Scientist: Which surface of the target does this nanobody cover?

Colleague: A helical face of a RelE-family toxin from Lachnospiraceae, where hydrophobic side chains lie among charged and polar ones. All structures and binding outcomes here are computed, not measured.

Scientist: The target sequence is: MEYSNFSYYLTDCAQNDLANIVEYIDRELCNRDAAISFIQHFEKEMENLCKFPNIGSRLNNIYLKRNDICKVTVKNYIVYYFVEKRKNMIVVVRIGHSLQNQDNLLK

The starting nanobody, numbered sequentially rather than by an antibody scheme, is: QVQLVESGGGVVQPGRSLRLSCAASGFTINFKLLGWYRQAPGKQRELVASINTVLDDTYYADSVKGRFTISRDNSKNTMYLQMNSLKPEDTAVYYCAKARRLLDISDPSVWGQGTQVTVSS

What do V54K and R101H do together?

Colleague: Binder Val54 in CDR2 rests against target Val22, and Arg101 in CDR3 forms a salt bridge with target Glu47. Predicted affinity is lower, with no reliable pose. Lysine probably suits the hydrophobic contact poorly, while mostly neutral histidine would weaken the charge pair.

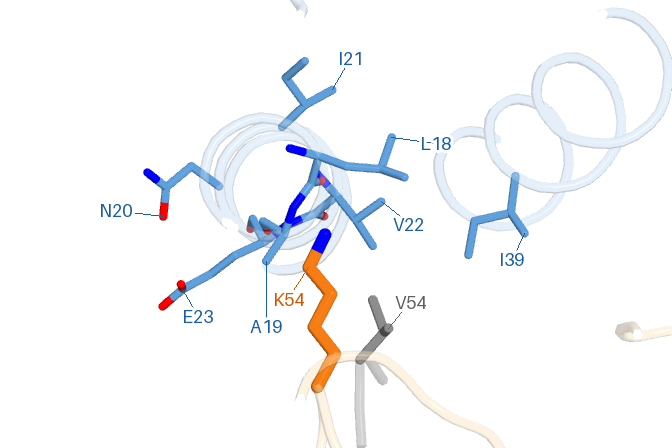
V54K laid onto the earlier pose, with the old side chain gray, the new one orange and target residues, including Val22, blue. Throughout, dashed lines are the polar contacts of just the one model drawn; the text counts only contacts that most of the models share.

Scientist: What about T28F in CDR1?

Colleague: Thr28 only grazes target Gln15. The calculation disfavors the substitution and cannot place the binder confidently. An aromatic ring may fit this polar edge badly.

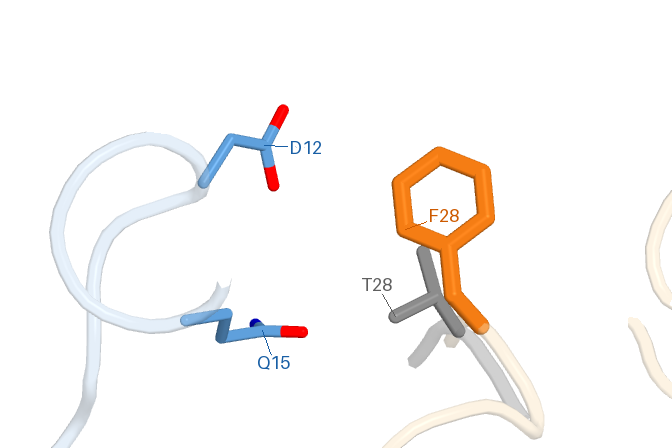
T28F beside target Asp12 and Gln15.

Scientist: And R101G with L102R?

Colleague: Arg101 pairs with target Glu47, while Leu102 contacts target Ile39 and Glu43, with a backbone hydrogen bond to the latter. The modelled interaction gets weaker, leaving the pose uncertain. Moving the charge along CDR3 likely sacrifices both the salt bridge and hydrophobic packing.

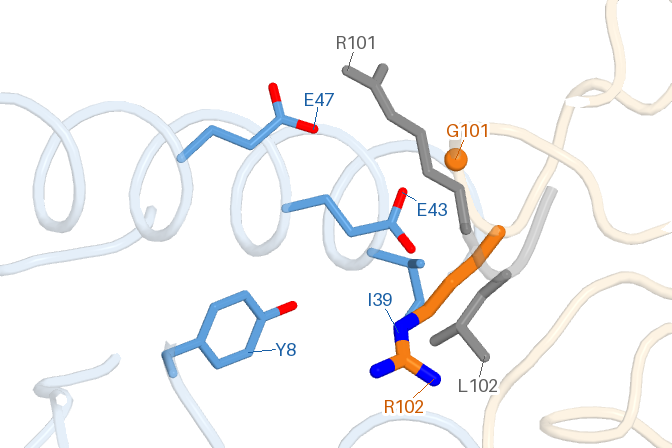
R101G and L102R near target Ile39, Glu43 and Glu47.

Scientist: How do D56P and L103P fare?

Colleague: Asp56 in CDR2 pairs with target Arg27, and Leu103 in CDR3 lies against target Ile39 and Gln40. These substitutions are expected to hurt. No dependable pose emerges, perhaps because prolines distort the loops.

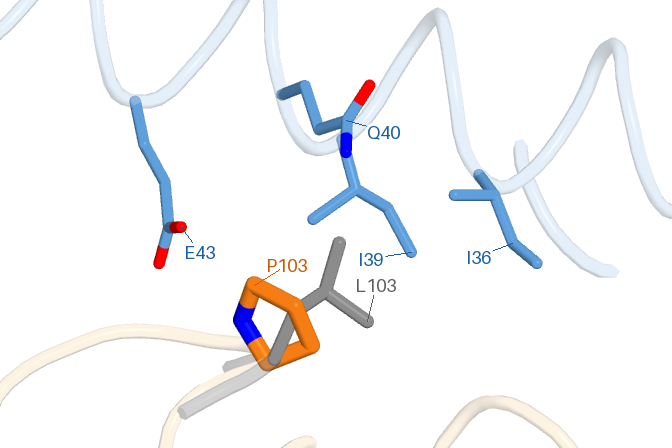
L103P laid onto the earlier pose, near target Ile39 and Gln40.

Scientist: Suppose F31I comes with L55Y?

Colleague: Phe31 in CDR1 touches target Leu18, and Leu55 in CDR2 has a backbone hydrogen bond to target Arg32. The modelled interface deteriorates. Without a trustworthy pose, contacts cannot say which substitution is responsible.

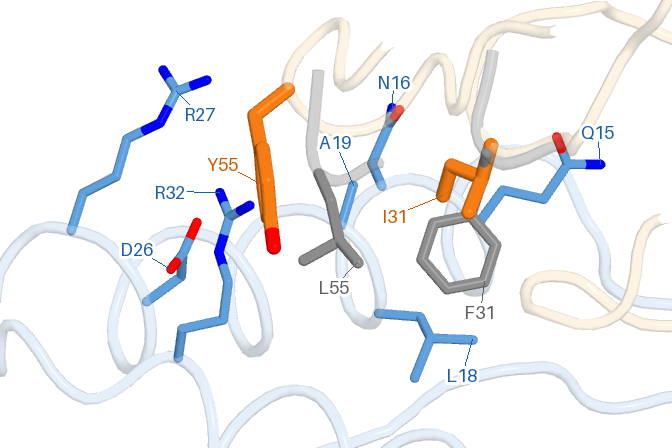
F31I and L55Y laid onto the earlier pose, near target Leu18 and Arg32.

Scientist: And F31I with V54L and R101K?

Colleague: The original residues meet target Leu18, Val22 and Glu47, respectively. Predicted affinity is much higher, and this becomes the working design. Ile31 contacts target Gln15 and Leu18, Leu54 spans target Leu18, Ala19, Val22 and Ile39, and Lys101 keeps the salt bridge. Broader hydrophobic packing may explain the gain, though no substitution is isolated.

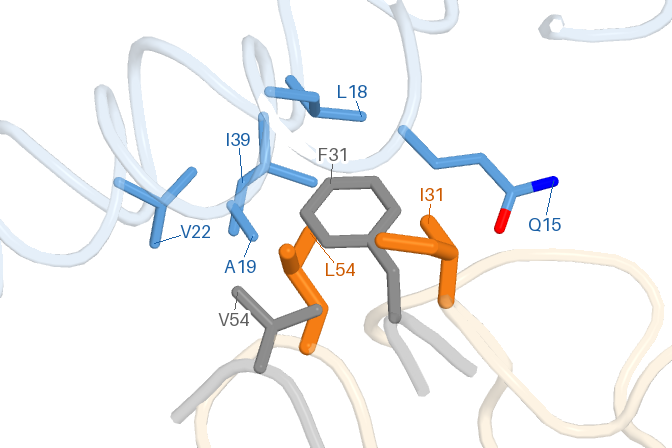
F31I and V54L against target Gln15, Leu18, Ala19, Val22 and Ile39.

Scientist: From there, what about K101N and L102S?

Colleague: Lys101 pairs with target Glu47, and Leu102 sits against target Ile39 and Glu43. The variant is strongly disfavored and has no convincing pose. Short, neutral polar side chains probably replace neither the charge nor the packing.

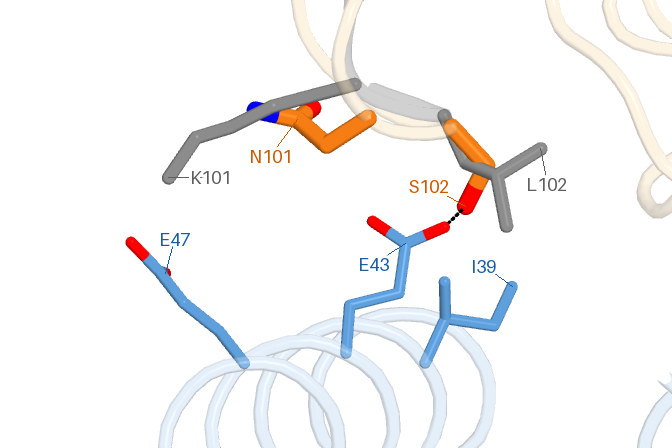
K101N and L102S near target Ile39, Glu43 and Glu47.

Scientist: What do L102I and L103F do?

Colleague: Together, these leucines cover target Ile39, Gln40 and Glu43. The modelled interface deteriorates sharply. Both replacements touch target Ile39 and Phe103 reaches target Ile36, but the pose shifts, losing the backbone bond to target Glu43 and binder Asp57's salt bridge to target Arg32. Shape seems to matter beyond hydrophobicity.

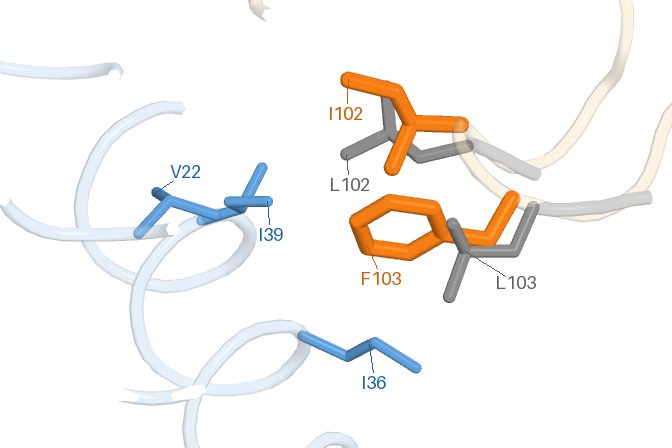
L102I and L103F near target Ile36 and Ile39, with the old binder laid onto the new pose.

Scientist: And L54V with L55I?

Colleague: Leu54 spans the hydrophobic patch around target Val22, and Leu55 touches target Ile39. Predicted affinity is far lower, and the placement is unresolved. Adjacent side chains branching near the backbone may fit this loop poorly.

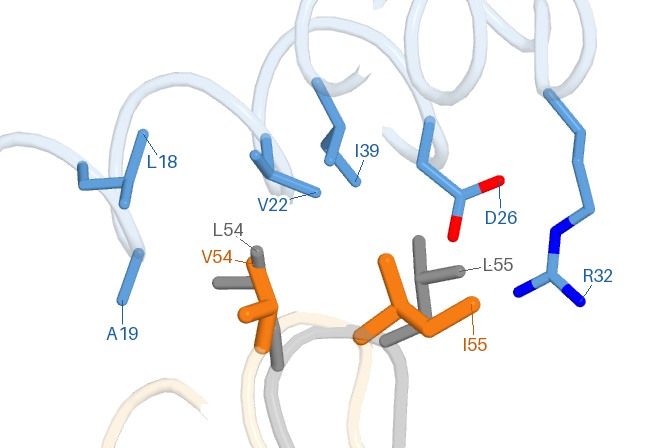
L54V and L55I near target Val22, Asp26 and Ile39.

Scientist: How about N30R with K101R?

Colleague: Asn30 in CDR1 hydrogen-bonds to target Gln15, and Lys101 pairs with target Glu47. The modelled interaction gets stronger, so both substitutions carry forward. Arg30 bonds to target Asn16, while Arg101 retains the salt bridge. Arginine's reach might help at either site.

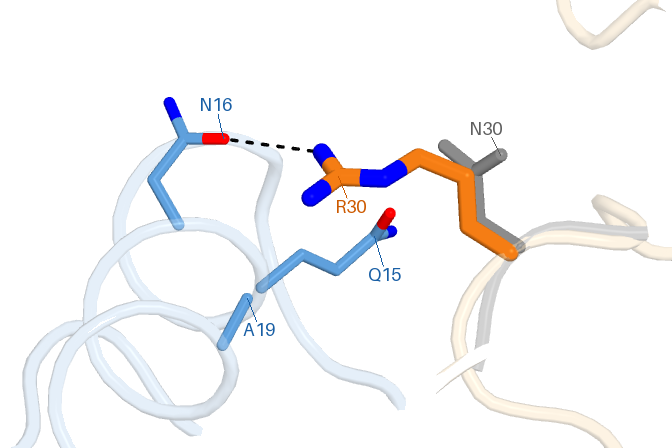
N30R beside target Gln15, Asn16 and Ala19.

Scientist: What follows from R30S and L54F?

Colleague: Arg30 bonds to target Asn16, and Leu54 covers the hydrophobic patch. The pair is expected to hurt considerably. Ser30 bonds to target Gln15, while Phe54 keeps only target Ile39. Despite new contacts elsewhere, the ring may be too bulky to settle in.

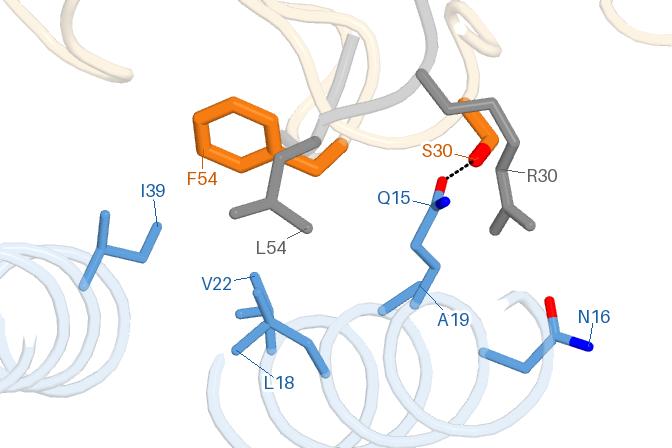
R30S and L54F near target Gln15, Asn16, Val22 and Ile39.

Scientist: And K32G with L54V?

Colleague: Binder Lys32 in CDR1 has no persistent target contact, and Leu54 still covers the patch. The calculation favors this variant, which becomes the working design. Val54 contacts target Ala19, Val22 and Glu23, with a backbone hydrogen bond to target Arg27. Binder Thr28 engages target Gln15, although Leu55 leaves target Ile39 and Asp57 loses its salt bridge. Gly32 makes no steady contact, but removing lysine may permit a seating that suits valine.

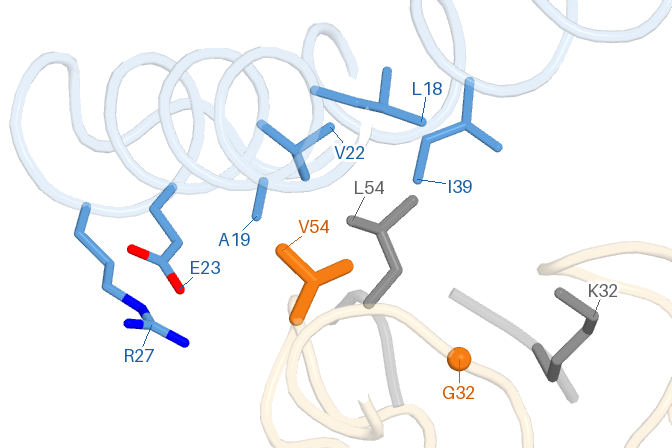
K32G and L54V with target Ala19, Val22, Glu23 and Arg27.

Scientist: What does G32A alone do?

Colleague: Gly32 has no steady partner on the target. Predicted affinity is higher, and alanine is kept. It has no partner either, so contacts do not explain the gain. It may steady the loop by restricting the backbone.

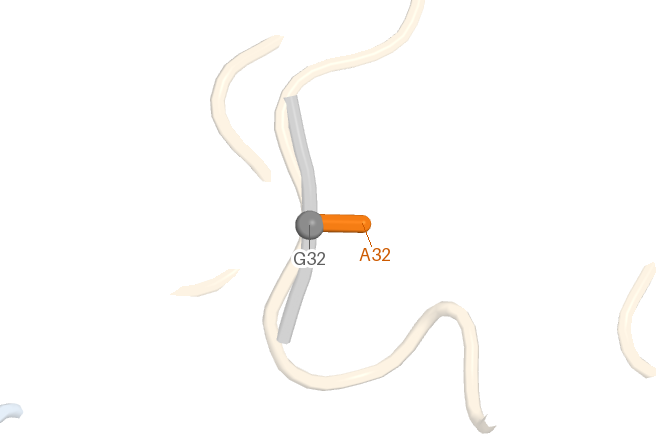
G32A, with no target residue close enough to draw.

Scientist: And R30S by itself?

Colleague: Arg30 now hydrogen-bonds to target Asn16 and Asn20, rests on Ala19 and forms a salt bridge with Glu23. The modelled interaction weakens. Serine merely brushes target Asn16, Ala19 and Glu23, apparently lacking the reach and charge for that network.

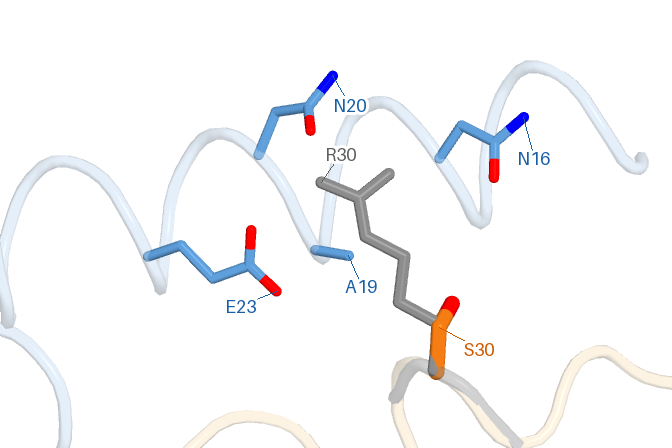
R30S beside target Asn16, Ala19, Asn20 and Glu23.

Scientist: What about L55V?

Colleague: Leu55 lies against target Asp26 and has a backbone bond to target Arg32. Predicted affinity falls steeply. Valine keeps that bond and leans on target Arg32 instead of Asp26, while neighboring Val54 loses target Ala19 and Glu23. The shorter branched side chain probably reseats CDR2, and a regained salt bridge from Asp56 to target Arg27 does not compensate.

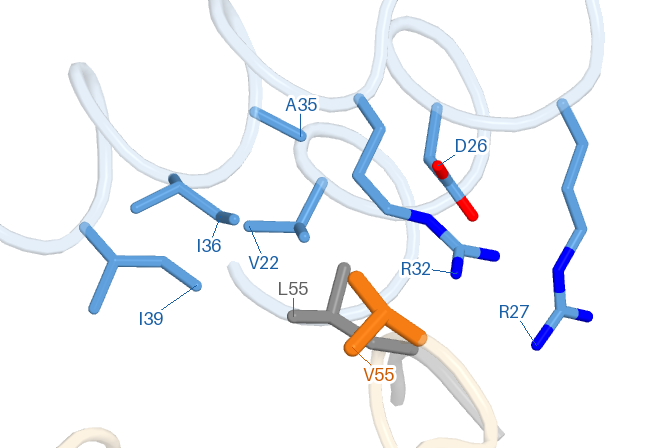
L55V near target Asp26, Arg27 and Arg32.

Scientist: How does V54L fare alone?

Colleague: Val54 meets target Ala19, Val22, Glu23 and Arg27. The substitution is disfavored by the calculation. Leu54 reaches target Ile39 but gives up Glu23 and Arg27, and binder Thr28 loses its backbone bond to target Gln15. The preferred size here seems to depend on the surrounding binder residues.

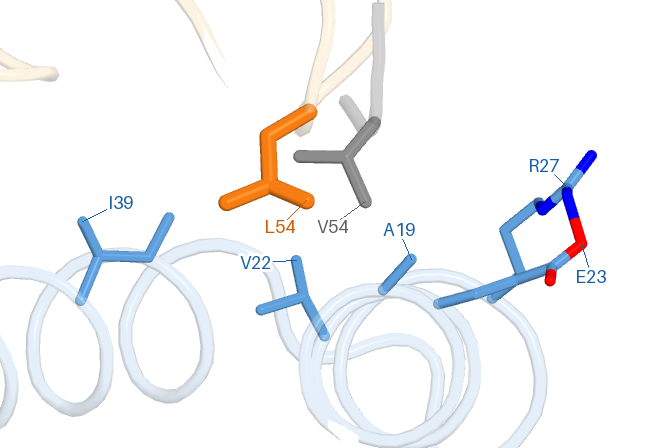
V54L among target Ala19, Val22, Glu23, Arg27 and Ile39.

Scientist: And R30N?

Colleague: Arg30 links target Asn16, Ala19, Asn20 and Glu23. The modelled interface deteriorates. Asparagine keeps only the hydrogen bond to target Asn16, presumably because it is shorter and uncharged.

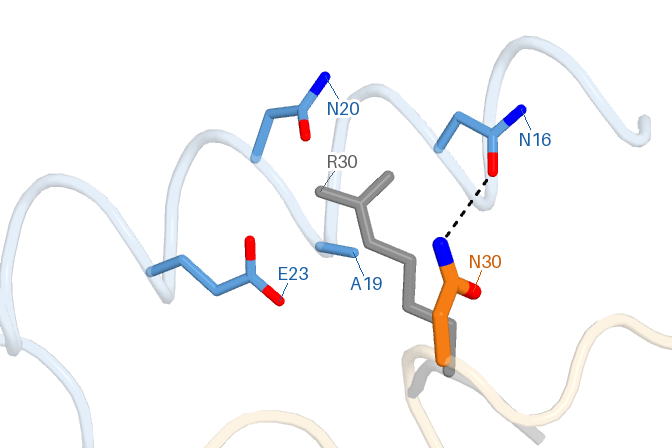
R30N beside target Asn16, Asn20 and Glu23.

Scientist: What if R30N comes with R101G?

Colleague: Arg30 holds that same network, while Arg101 rests on target Glu43 and pairs with Glu47. The modelled interaction gets much weaker. Asn30 has no lasting contact, and Gly101 only skims target Glu43. Losing salt bridges in both loops likely explains the larger drop than with R30N alone.

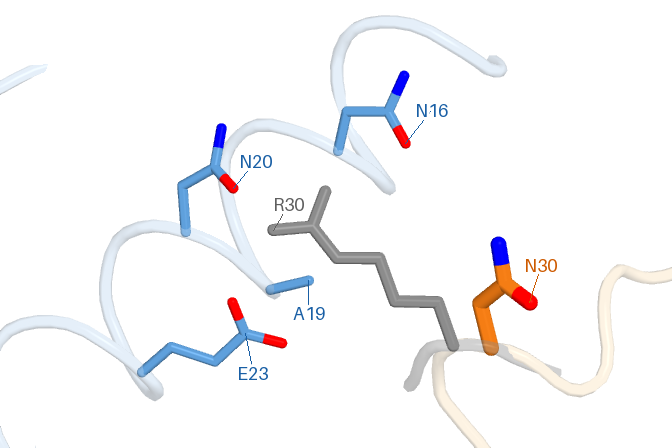
R30N in the paired variant, near target Asn16, Ala19 and Glu23.

Scientist: Which design is best overall?

Colleague: The one carrying N30R, F31I and K32A, with predicted affinity far above the start and a confidently modelled interface. Its sequence is: QVQLVESGGGVVQPGRSLRLSCAASGFTIRIALLGWYRQAPGKQRELVASINTVLDDTYYADSVKGRFTISRDNSKNTMYLQMNSLKPEDTAVYYCAKARRLLDISDPSVWGQGTQVTVSS

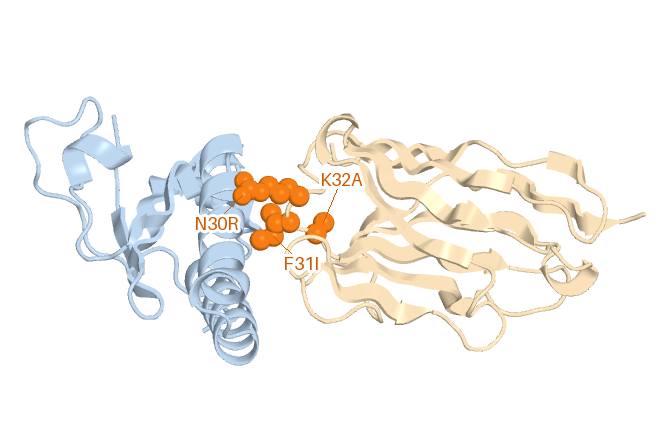
The final complex, with the target pale blue, the binder pale orange and side chains differing from the start as orange spheres.

Scientist: So what does this target want from a binder?

Colleague: The predictions favor aliphatic packing flanked by long positive side chains. Binder Arg30 reaches target Asn16, Asn20 and Glu23, and binder Arg101 pairs with target Glu47. Between them, binder Ile31 and Val54 cover target Leu18, Ala19 and Val22, while binder Leu102 and Leu103 meet target Ile39. Leucine is favored over valine at binder position 55, and alanine over glycine at 32, even without direct contact.

They disfavor shortening Arg30 or placing phenylalanine at 28. Variants that remove the charge at 101, put lysine or phenylalanine at 54, introduce loop prolines or replace the leucines at 102 and 103 are also expected to hurt, though that evidence comes from combined substitutions.